# Designing a minibinder against a ParD family antitoxin

The target is a type II toxin-antitoxin system ParD family antitoxin from Neorhizobium.

Target sequence: MVSDVDLGKHLEDYVDELVNAGRYRSRDDVLREGLRLLEIKERRRAELEAALARGLADSEAGRGTPAEEVLADFEARYAAATKDRRA

Starting binder sequence: SRREERRRIFIRMLLEKLERLQPKSPLEAAREIMAVLREVGEKGGHFDPYFDKNNFLKILEFVLLNQ

This is the structural model for those sequences.
Amino acid sequence: MVSDVDLGKHLEDYVDELVNAGRYRSRDDVLREGLRLLEIKERRRAELEAALARGLADSEAGRGTPAEEVLADFEARYAAATKDRRA
Amino acid sequence: SRREERRRIFIRMLLEKLERLQPKSPLEAAREIMAVLREVGEKGGHFDPYFDKNNFLKILEFVLLNQ
């Protein structure tokens, strides 16, 4: 169980802070949630890596849109959407 | 193969740089991502990374959720 792990002073203080603030019921709950989030992060990273490998292969074969064109399109759409909502 | 090894190194370098980004808005994120892609592509010497819109959006999502 994670309860026997020494996290060091800084992280133990942070875990205590979260429990004392009522955000979590116990140290074990903080650590389990942290590990769950780490698992999600690592899975997301692996999925992006695989997608980048496929995308790079497509790019080398001449499939796709030049990066500058994609950025310019995103900038135009984002600026228009933000102005409409805030203006 | 040597080509595949260079591609794995390129992708790992790209992921490392993207994980460090701390943009303050989606627009800033998009610009910082493009700067990273240009930097890594130039150092790779033989890769010209044309990314489709889907890959760009996946990278953008990754960077924004990594905050």
């Amino acid at each position: 169980m994670v309860s026997d792990v020494d996290l060091g002073k800084h992280l133990e203080d942070y875990v205590d802070e979260l429990v004392n603030a009522g955000r979590y019921r116990s140290r074990d709950d903080v650590l389990r949630e942290g590990l769950r989030l780490l698992e999600i992060k690592e899975r997301r990273r692996a999925e992006l890596e695989a997608a980048l490998a496929r995308g790079l292969a497509d790019s080398e074969a001449g499939r796709g849109t030049p990066a500058e064109e994609v950025l310019a399109d995103f900038e135009a759409r984002y600026a228009a959407a933000t102005k409409d909502r805030r203006a | 193969s040597r080509r595949e090894e260079r591609r794995r190194i390129f992708i790992r370098m790209l992921l490392e740089k993207l994980e460090r980004l701390q943009p303050k808005s989606p627009l800033e994120a998009a610009r910082e991502i493009m700067a990273v892609l240009r930097e890594v592509g130039e150092k790779g010497g033989h890769f010209d990374p044309y990314f489709d819109k889907n890959n760009f959006l996946k990278i953008l999502e990754f960077v924004l959720l990594n905050q």

Every structure and outcome here is a computed prediction, and none has been confirmed by experiment.

## The binder's helices and central loop

Round 1 changes binder arginine 7 to glutamine and phenylalanine 56 to glutamate. Arg7 touches target Leu56 and forms a salt bridge with Glu60, while Phe56 rests against target Val70 and Phe74. Is predicted binding up, down or flat?

Far down, so the starting design remains the parent sequence. The binder can no longer be placed reliably, leaving no contacts to compare. Burying a charge against hydrophobic residues is a likely cause, though losing the arginine may contribute.

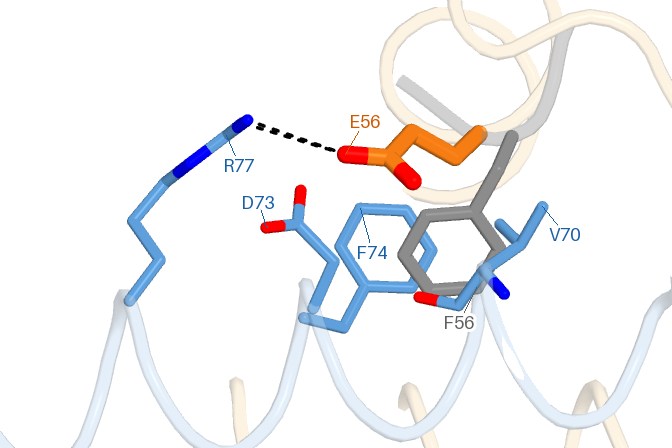
Phenylalanine 56 to glutamate near target Val70, Asp73, Phe74 and Arg77, with the old side chain gray, the new one orange and target residues blue. In every panel, a dashed line is a polar contact in that particular model; the text goes by what most predictions agree on, which may be fewer bonds.

Round 2 changes proline 49 to methionine and tyrosine 50 to arginine in the binder's loop. Pro49 grazes target Ser59 and Ala67, and Tyr50 lies against target Ser59 and Pro66. Is the pair a help, a hindrance or neither?

A predicted help, and both substitutions enter the parent sequence. Met49 meets target Gly55 and Leu56 and makes a backbone hydrogen bond with Ala67. Arg50 runs along target Gly62 to Pro66, hydrogen bonding with Ser59 and the Gly64 backbone. Replacing proline frees a backbone NH, which may help the loop fit.

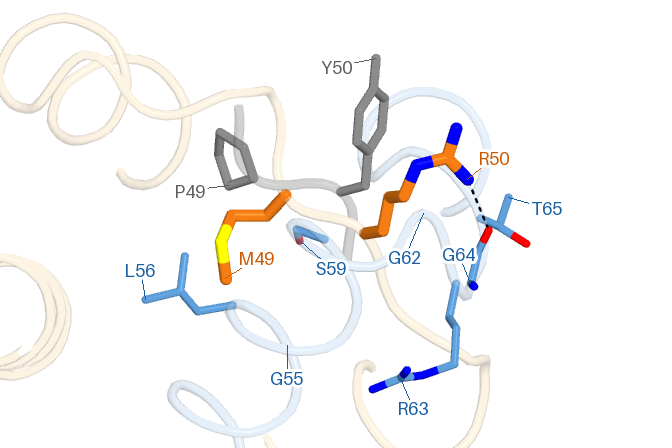
Proline 49 to methionine and tyrosine 50 to arginine, near target Gly55, Leu56, Ser59 and Gly62 to Thr65.

Round 3 changes binder isoleucine 11 to aspartate and glutamate 19 to tyrosine. Ile11 touches target Leu52, Ala53 and Leu56, and Glu19 pairs with target Arg45. Could this give a tighter hold?

No, the modelled hold stays similar, and the parent sequence stands. Asp11 makes no lasting contact, and binder Arg7 loses its salt bridge. Tyr19 lies against target Arg45 and Leu48, perhaps offsetting those losses.

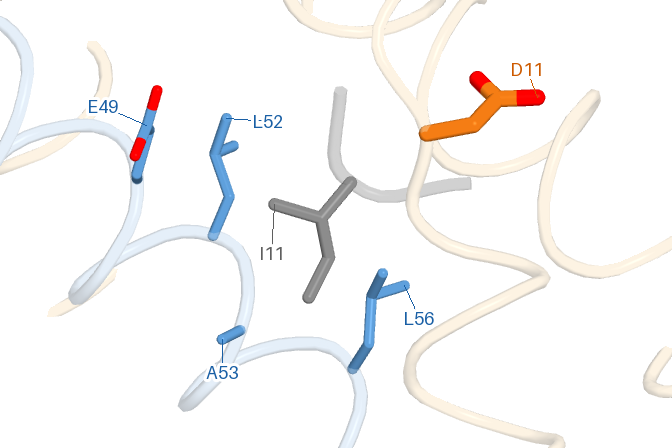
Isoleucine 11 to aspartate, near target Glu49, Leu52, Ala53 and Leu56.

Round 4 changes binder leucine 15 to histidine and methionine 49 to asparagine. Leu15 touches target Arg45 and Leu48, while Met49 touches target Gly55 and Leu56 and bonds to Ala67. Can this be ordered without fear of losing binding?

No, binding is predicted to drop, so neither is kept. His15 adds a hydrogen bond to target Glu49. Asn49 retains the backbone bond but leaves target Gly55 and Leu56. Both substitutions make a hydrophobic position polar, and either could be responsible.

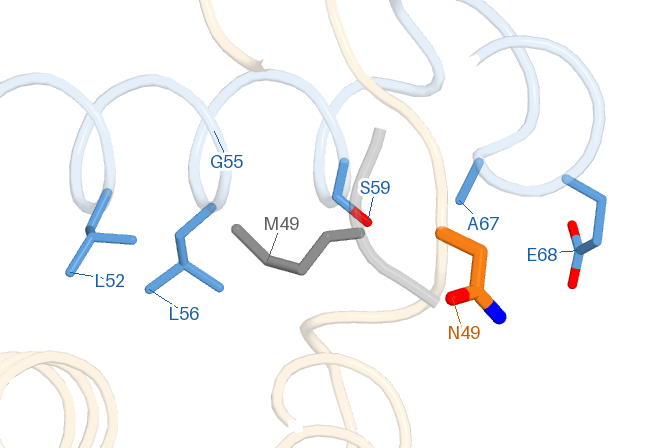
Methionine 49 to asparagine, near target Gly55, Leu56, Ser59 and Ala67.

Round 5 changes binder methionine 49 to phenylalanine and arginine 50 to glycine. Met49 bonds to target Ala67, and Arg50 follows the target's loop. Does this strengthen the hold?

No, predicted binding weakens, and the parent sequence stays. Phe49 still touches target Gly55 and Leu56 but loses the backbone bond, while Gly50 only brushes Gly55. The lost loop contacts and glycine's flexibility are both plausible causes.

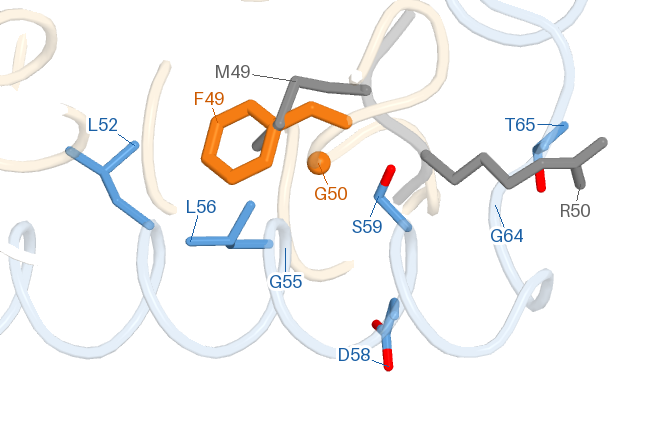
Methionine 49 to phenylalanine and arginine 50 to glycine, near target Gly55, Leu56, Ser59, Gly64 and Thr65.

## Along the target's helices

Round 6 changes binder isoleucine 11 to lysine and phenylalanine 62 to leucine. Ile11 contacts target Leu52, Ala53 and Leu56, and Phe62 contacts target Arg44 and Leu48. Does binding go up, go down or stay flat?

Up, by prediction, and both join the parent sequence. Lys11 keeps contact with target Ala53 and Leu56 and forms a salt bridge with Glu49. Leu62 fits among target Arg44, Glu47 and Leu48. The gain could reflect charge pairing, leucine's shape or both.

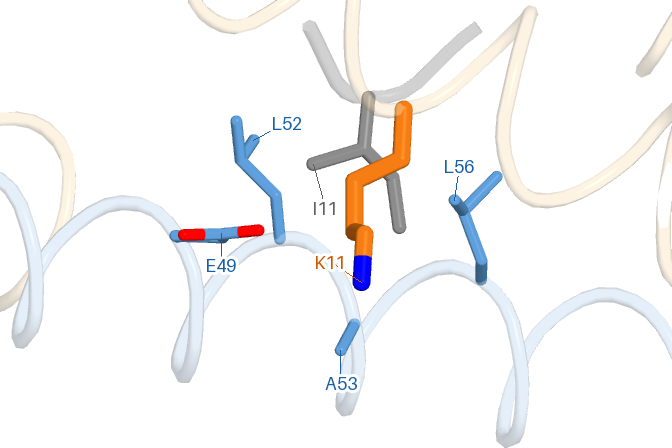
Isoleucine 11 to lysine, near target Glu49, Leu52, Ala53 and Leu56.

Round 7 changes binder proline 26 to tyrosine and phenylalanine 56 to tyrosine. Pro26 touches target Phe74 and Tyr78, and Phe56 touches target Val70. What is the verdict: help, hindrance or neither?

Neither, really, in the prediction, so the parent sequence is unchanged. Tyr26 touches only target Phe74, and Tyr56 still meets target Val70. Neither new hydroxyl appears to find a partner on the target.

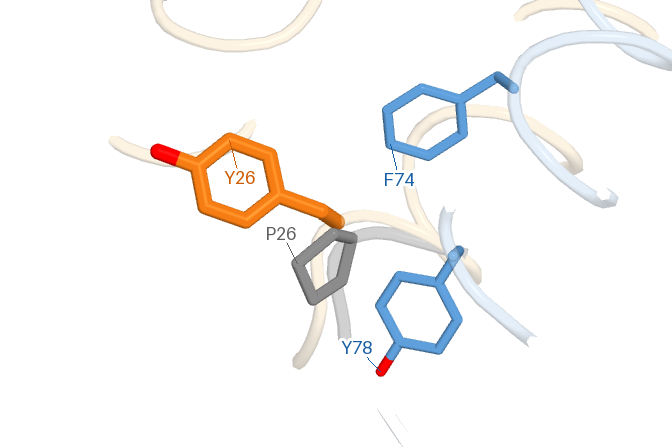
Proline 26 to tyrosine, near target Phe74 and Tyr78.

Round 8 changes binder leucine 15 to phenylalanine and leucine 62 to valine. Leu15 sits among target Arg45, Leu48, Glu49 and Leu52, and Leu62 among target Arg44, Glu47 and Leu48. Could these tighten the hold?

No, the computed hold is looser, and both are dropped. Phe15 keeps the same neighbors, while Val62 no longer reaches target Glu47. Valine's shorter reach and poorer suitability for helices may matter, as may crowding by the ring.

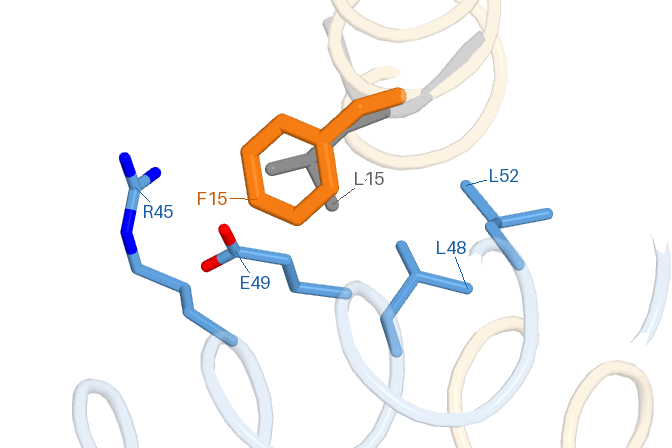
Leucine 15 to phenylalanine, near target Arg45, Leu48, Glu49 and Leu52.

Round 9 changes binder leucine 15 to valine and phenylalanine 47 to methionine. Leu15 occupies that same patch around target Leu48, while Phe47 has no persistent target contact. Can this be ordered without worrying about binding?

Yes, predicted binding holds steady, though the parent sequence is retained. Val15 loses target Leu48, but binder Leu18 picks it up, possibly compensating. Met47 makes no lasting contact either. Binder Lys11 loses its salt bridge at no evident cost.

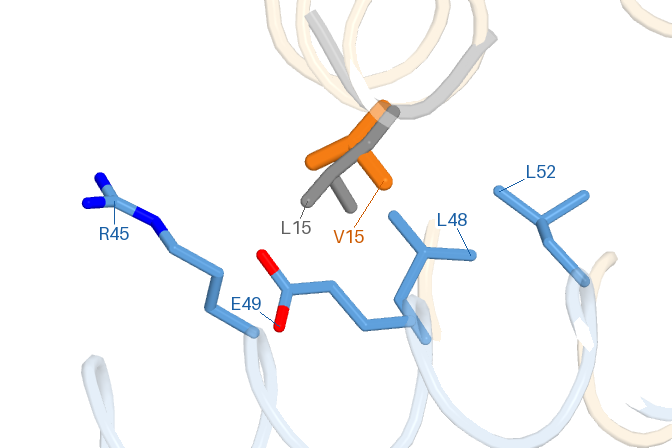
Leucine 15 to valine, near target Arg45, Leu48, Glu49 and Leu52.

Round 10 changes binder leucine 15 to arginine and leucine 27 to isoleucine. Leu15 touches target Arg45, Leu48, Glu49 and Leu52, and Leu27 touches target Glu75 and Tyr78. Does this strengthen binding?

No, modelled binding stays roughly where it was, and neither is kept. Arg15 forms a salt bridge with target Glu49 but leaves the leucines and approaches the like charge of Arg45, effects that may cancel. Ile27 adds contact with target Phe74.

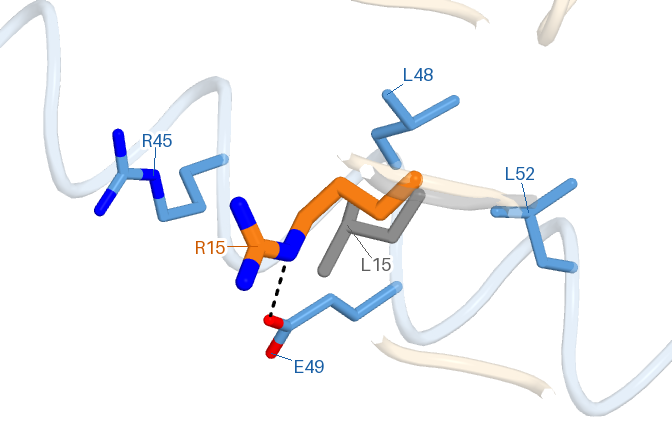
Leucine 15 to arginine, near target Arg45, Leu48, Glu49 and Leu52.

Round 11 changes binder asparagine 55 to glutamine and leucine 62 to tyrosine. Asn55 hydrogen bonds to target Arg54 and the Ala51 backbone, and Leu62 touches target Arg44, Glu47 and Leu48. Up, down or flat?

Predicted binding is far down, and the parent sequence stands. Gln55 trades its original hydrogen bonds for one to target Asp58. Tyr62 shifts from target Glu47 to Arg45, and binder Lys58 loses its salt bridge to that glutamate. Both larger side chains may fit this surface poorly.

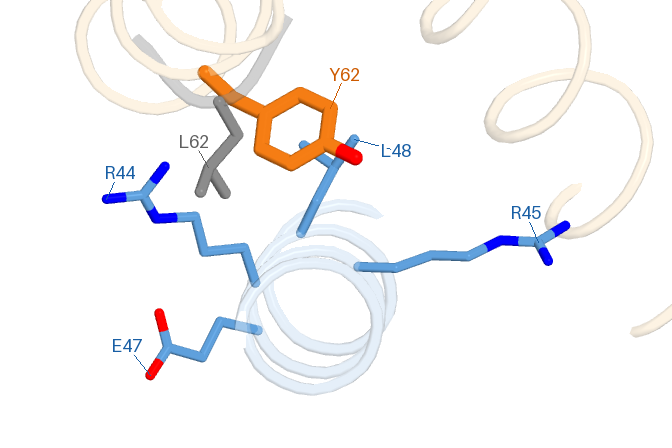
Leucine 62 to tyrosine, near target Arg44, Arg45, Glu47 and Leu48.

## Around the target's Phe74

Round 12 changes binder leucine 18 to valine and alanine 30 to aspartate. Leu18 touches target Leu52, and Ala30 touches target Phe74. Could the binder hold on more tightly?

No, the predicted hold is similar, and neither is carried forward. Both contacts survive, and Asp30 gains a hydrogen bond to target Tyr78. That bond may repay the cost of putting a charge beside an aromatic ring.

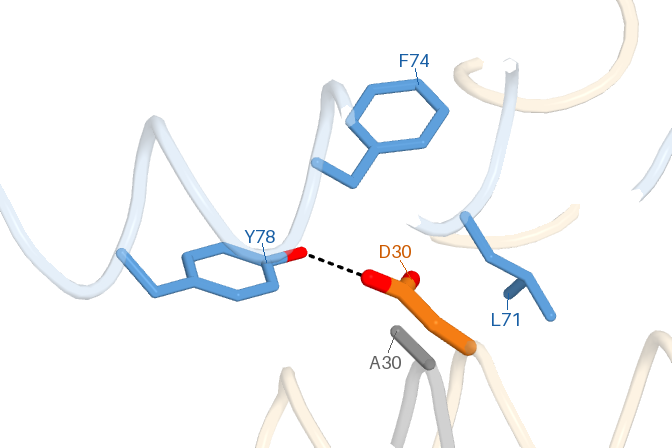
Alanine 30 to aspartate, near target Leu71, Phe74 and Tyr78.

Round 13 changes binder aspartate 52 to glutamine and leucine 60 to methionine. Asp52 skims target Asp58 and Gly64, and Leu60 rests against target Phe74. Is this a help, a hindrance or neither?

Neither, as computed, so the parent sequence stays. Gln52 remains peripheral, and Met60 preserves the contact with target Phe74. Exchanging similar hydrophobic side chains seems to change little here.

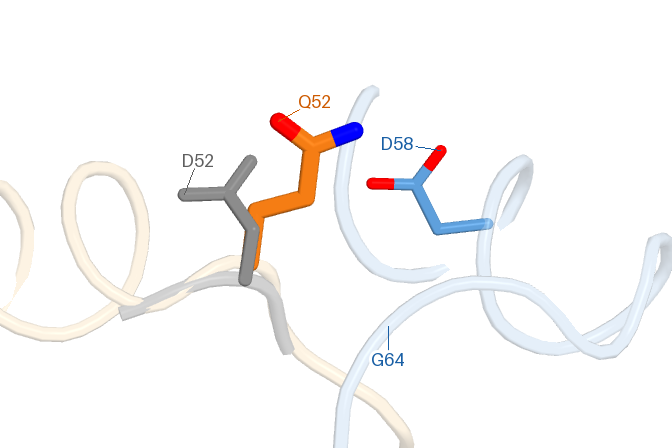
Aspartate 52 to glutamine, near target Asp58 and Gly64.

## The target's Arg44 to Arg54 surface and neighboring loop

Round 14 changes binder phenylalanine 10 to methionine and glutamate 19 to leucine. Phe10 touches target Leu56, and Glu19 forms a salt bridge with target Arg45. Can this be ordered without risking binding?

Yes, binding is expected to improve, and both enter the parent sequence. Met10 stays against target Leu56, now joined by binder Leu14. Leu19 exchanges the salt bridge for contact with target Leu48. Binder Arg3 gains a salt bridge to target Glu60, while binder Lys11 loses its own. Better hydrophobic coverage may explain the gain, although neither substitution is tested alone.

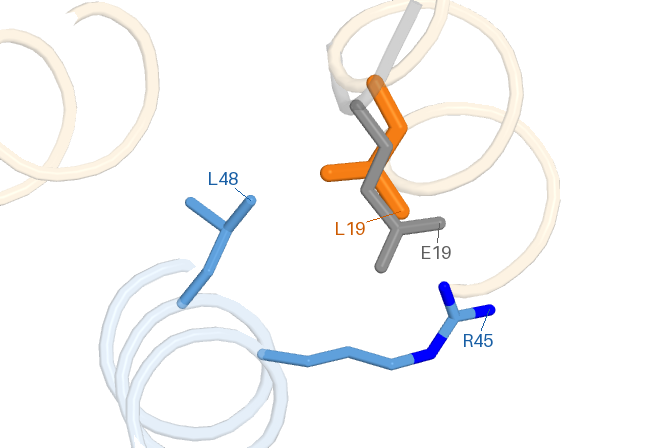
Glutamate 19 to leucine, near target Arg45 and Leu48.

Round 15 changes binder asparagine 55 to glutamine and leucine 65 to arginine. Asn55 bonds to target Ala51 and Arg54, and Leu65 leans on target Arg44. Does this strengthen the hold?

No, predicted binding gets weaker, and both are discarded. Gln55 keeps the bond to target Ala51 but loses the one to Arg54. Arg65 makes a backbone hydrogen bond to target Arg44. The lost bond or the added positive charge near that arginine could be the cause.

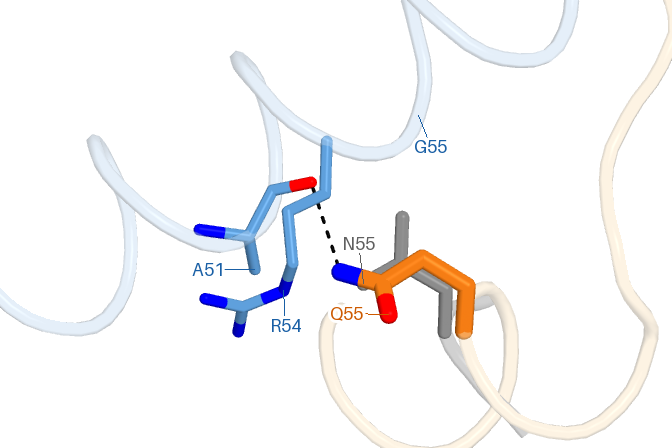
Asparagine 55 to glutamine, near target Ala51, Arg54 and Gly55.

Round 16 changes binder leucine 18 to valine and lysine 58 to histidine. Leu18 touches target Leu52, and Lys58 forms a salt bridge with target Glu47. Is binding up, down or flat?

Flat, by prediction, and the parent sequence remains. Val18 touches target Leu48 and Leu52, while His58 gives up the salt bridge and only grazes target Ala51 and Arg54. The bridge may be dispensable, or new hydrogen bonds from binder His46 to target Ser59 may compensate.

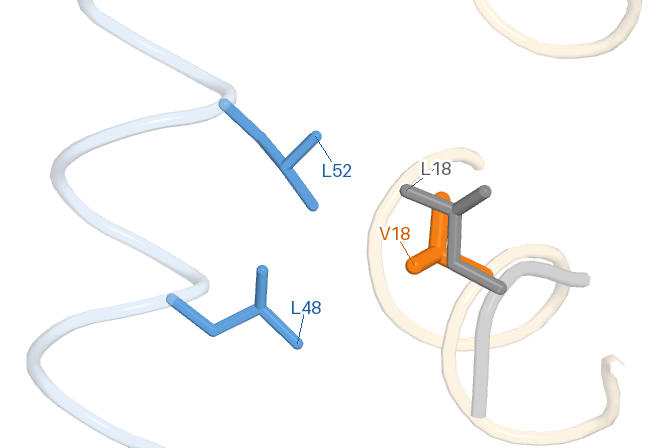
Leucine 18 to valine, near target Leu48 and Leu52.

Round 17 changes binder phenylalanine 51 to glutamine and leucine 62 to histidine. Phe51 touches target Ala67 and shares a backbone hydrogen bond with Thr65, while Leu62 contacts target Arg44, Glu47 and Leu48. Help, hindrance or neither?

A predicted hindrance, so neither is kept. Gln51 retains the backbone bond but loses target Ala67, and His62 loses target Arg44. Reduced hydrophobic contact at either position is a plausible reason.

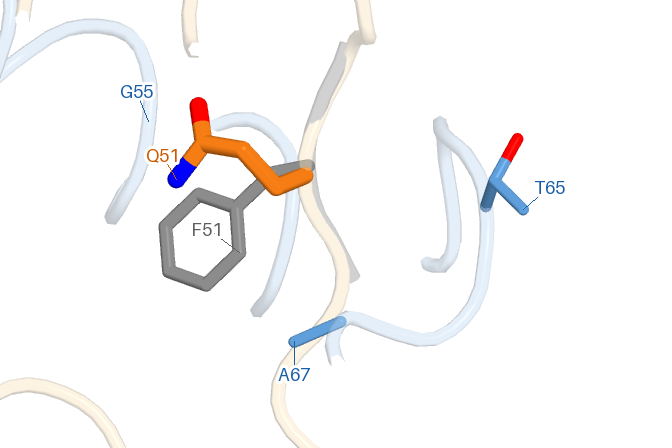
Phenylalanine 51 to glutamine, near target Gly55, Thr65 and Ala67.

## The whole interface

The best design carries the substitutions from rounds 2, 6 and 14. It has a confidently modelled interface and is predicted to bind far better than the starting design.

Its sequence: SRREERRRIMKRMLLEKLLRLQPKSPLEAAREIMAVLREVGEKGGHFDMRFDKNNFLKILELVLLNQ

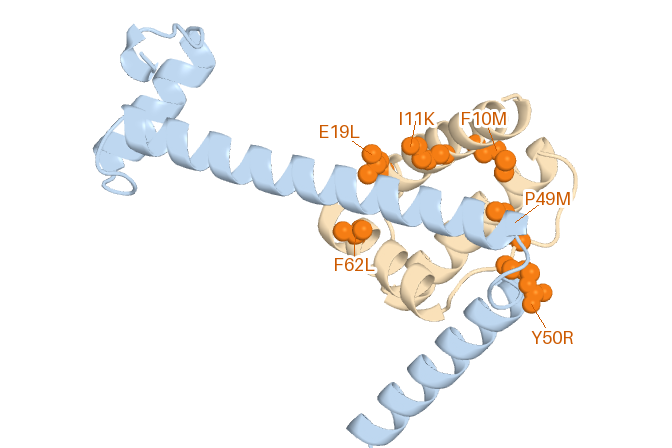
The final complex, with the target pale blue, the binder pale orange and side chains that differ from the start as orange spheres.

The predictions favor hydrophobic cover for both target helices. Binder Met10, Leu14, Leu15, Leu18, Leu19, Ile59 and Leu62 cover target Leu48, Leu52 and Leu56. Binder Leu27, Met34, Phe56 and Leu60 meet the patch formed by target Val70, Leu71 and Phe74.

They also favor well-placed hydrogen bonds. Binder Met49 and Phe51 pair with the target's backbone, the long Arg50 follows its loop, and the short amide of Asn55 links target Ala51 and Arg54. Individual salt bridges appear more negotiable, including those from binder positions 11, 19 and 58.

Because substitutions come in pairs, the cautions are inferences. In the binder, the predictions favor keeping leucine at 62 over valine or a ring, and avoiding glutamate at 56, glutamine at 55, glycine at 50, rings at 15 and polar amides at 49 or 51.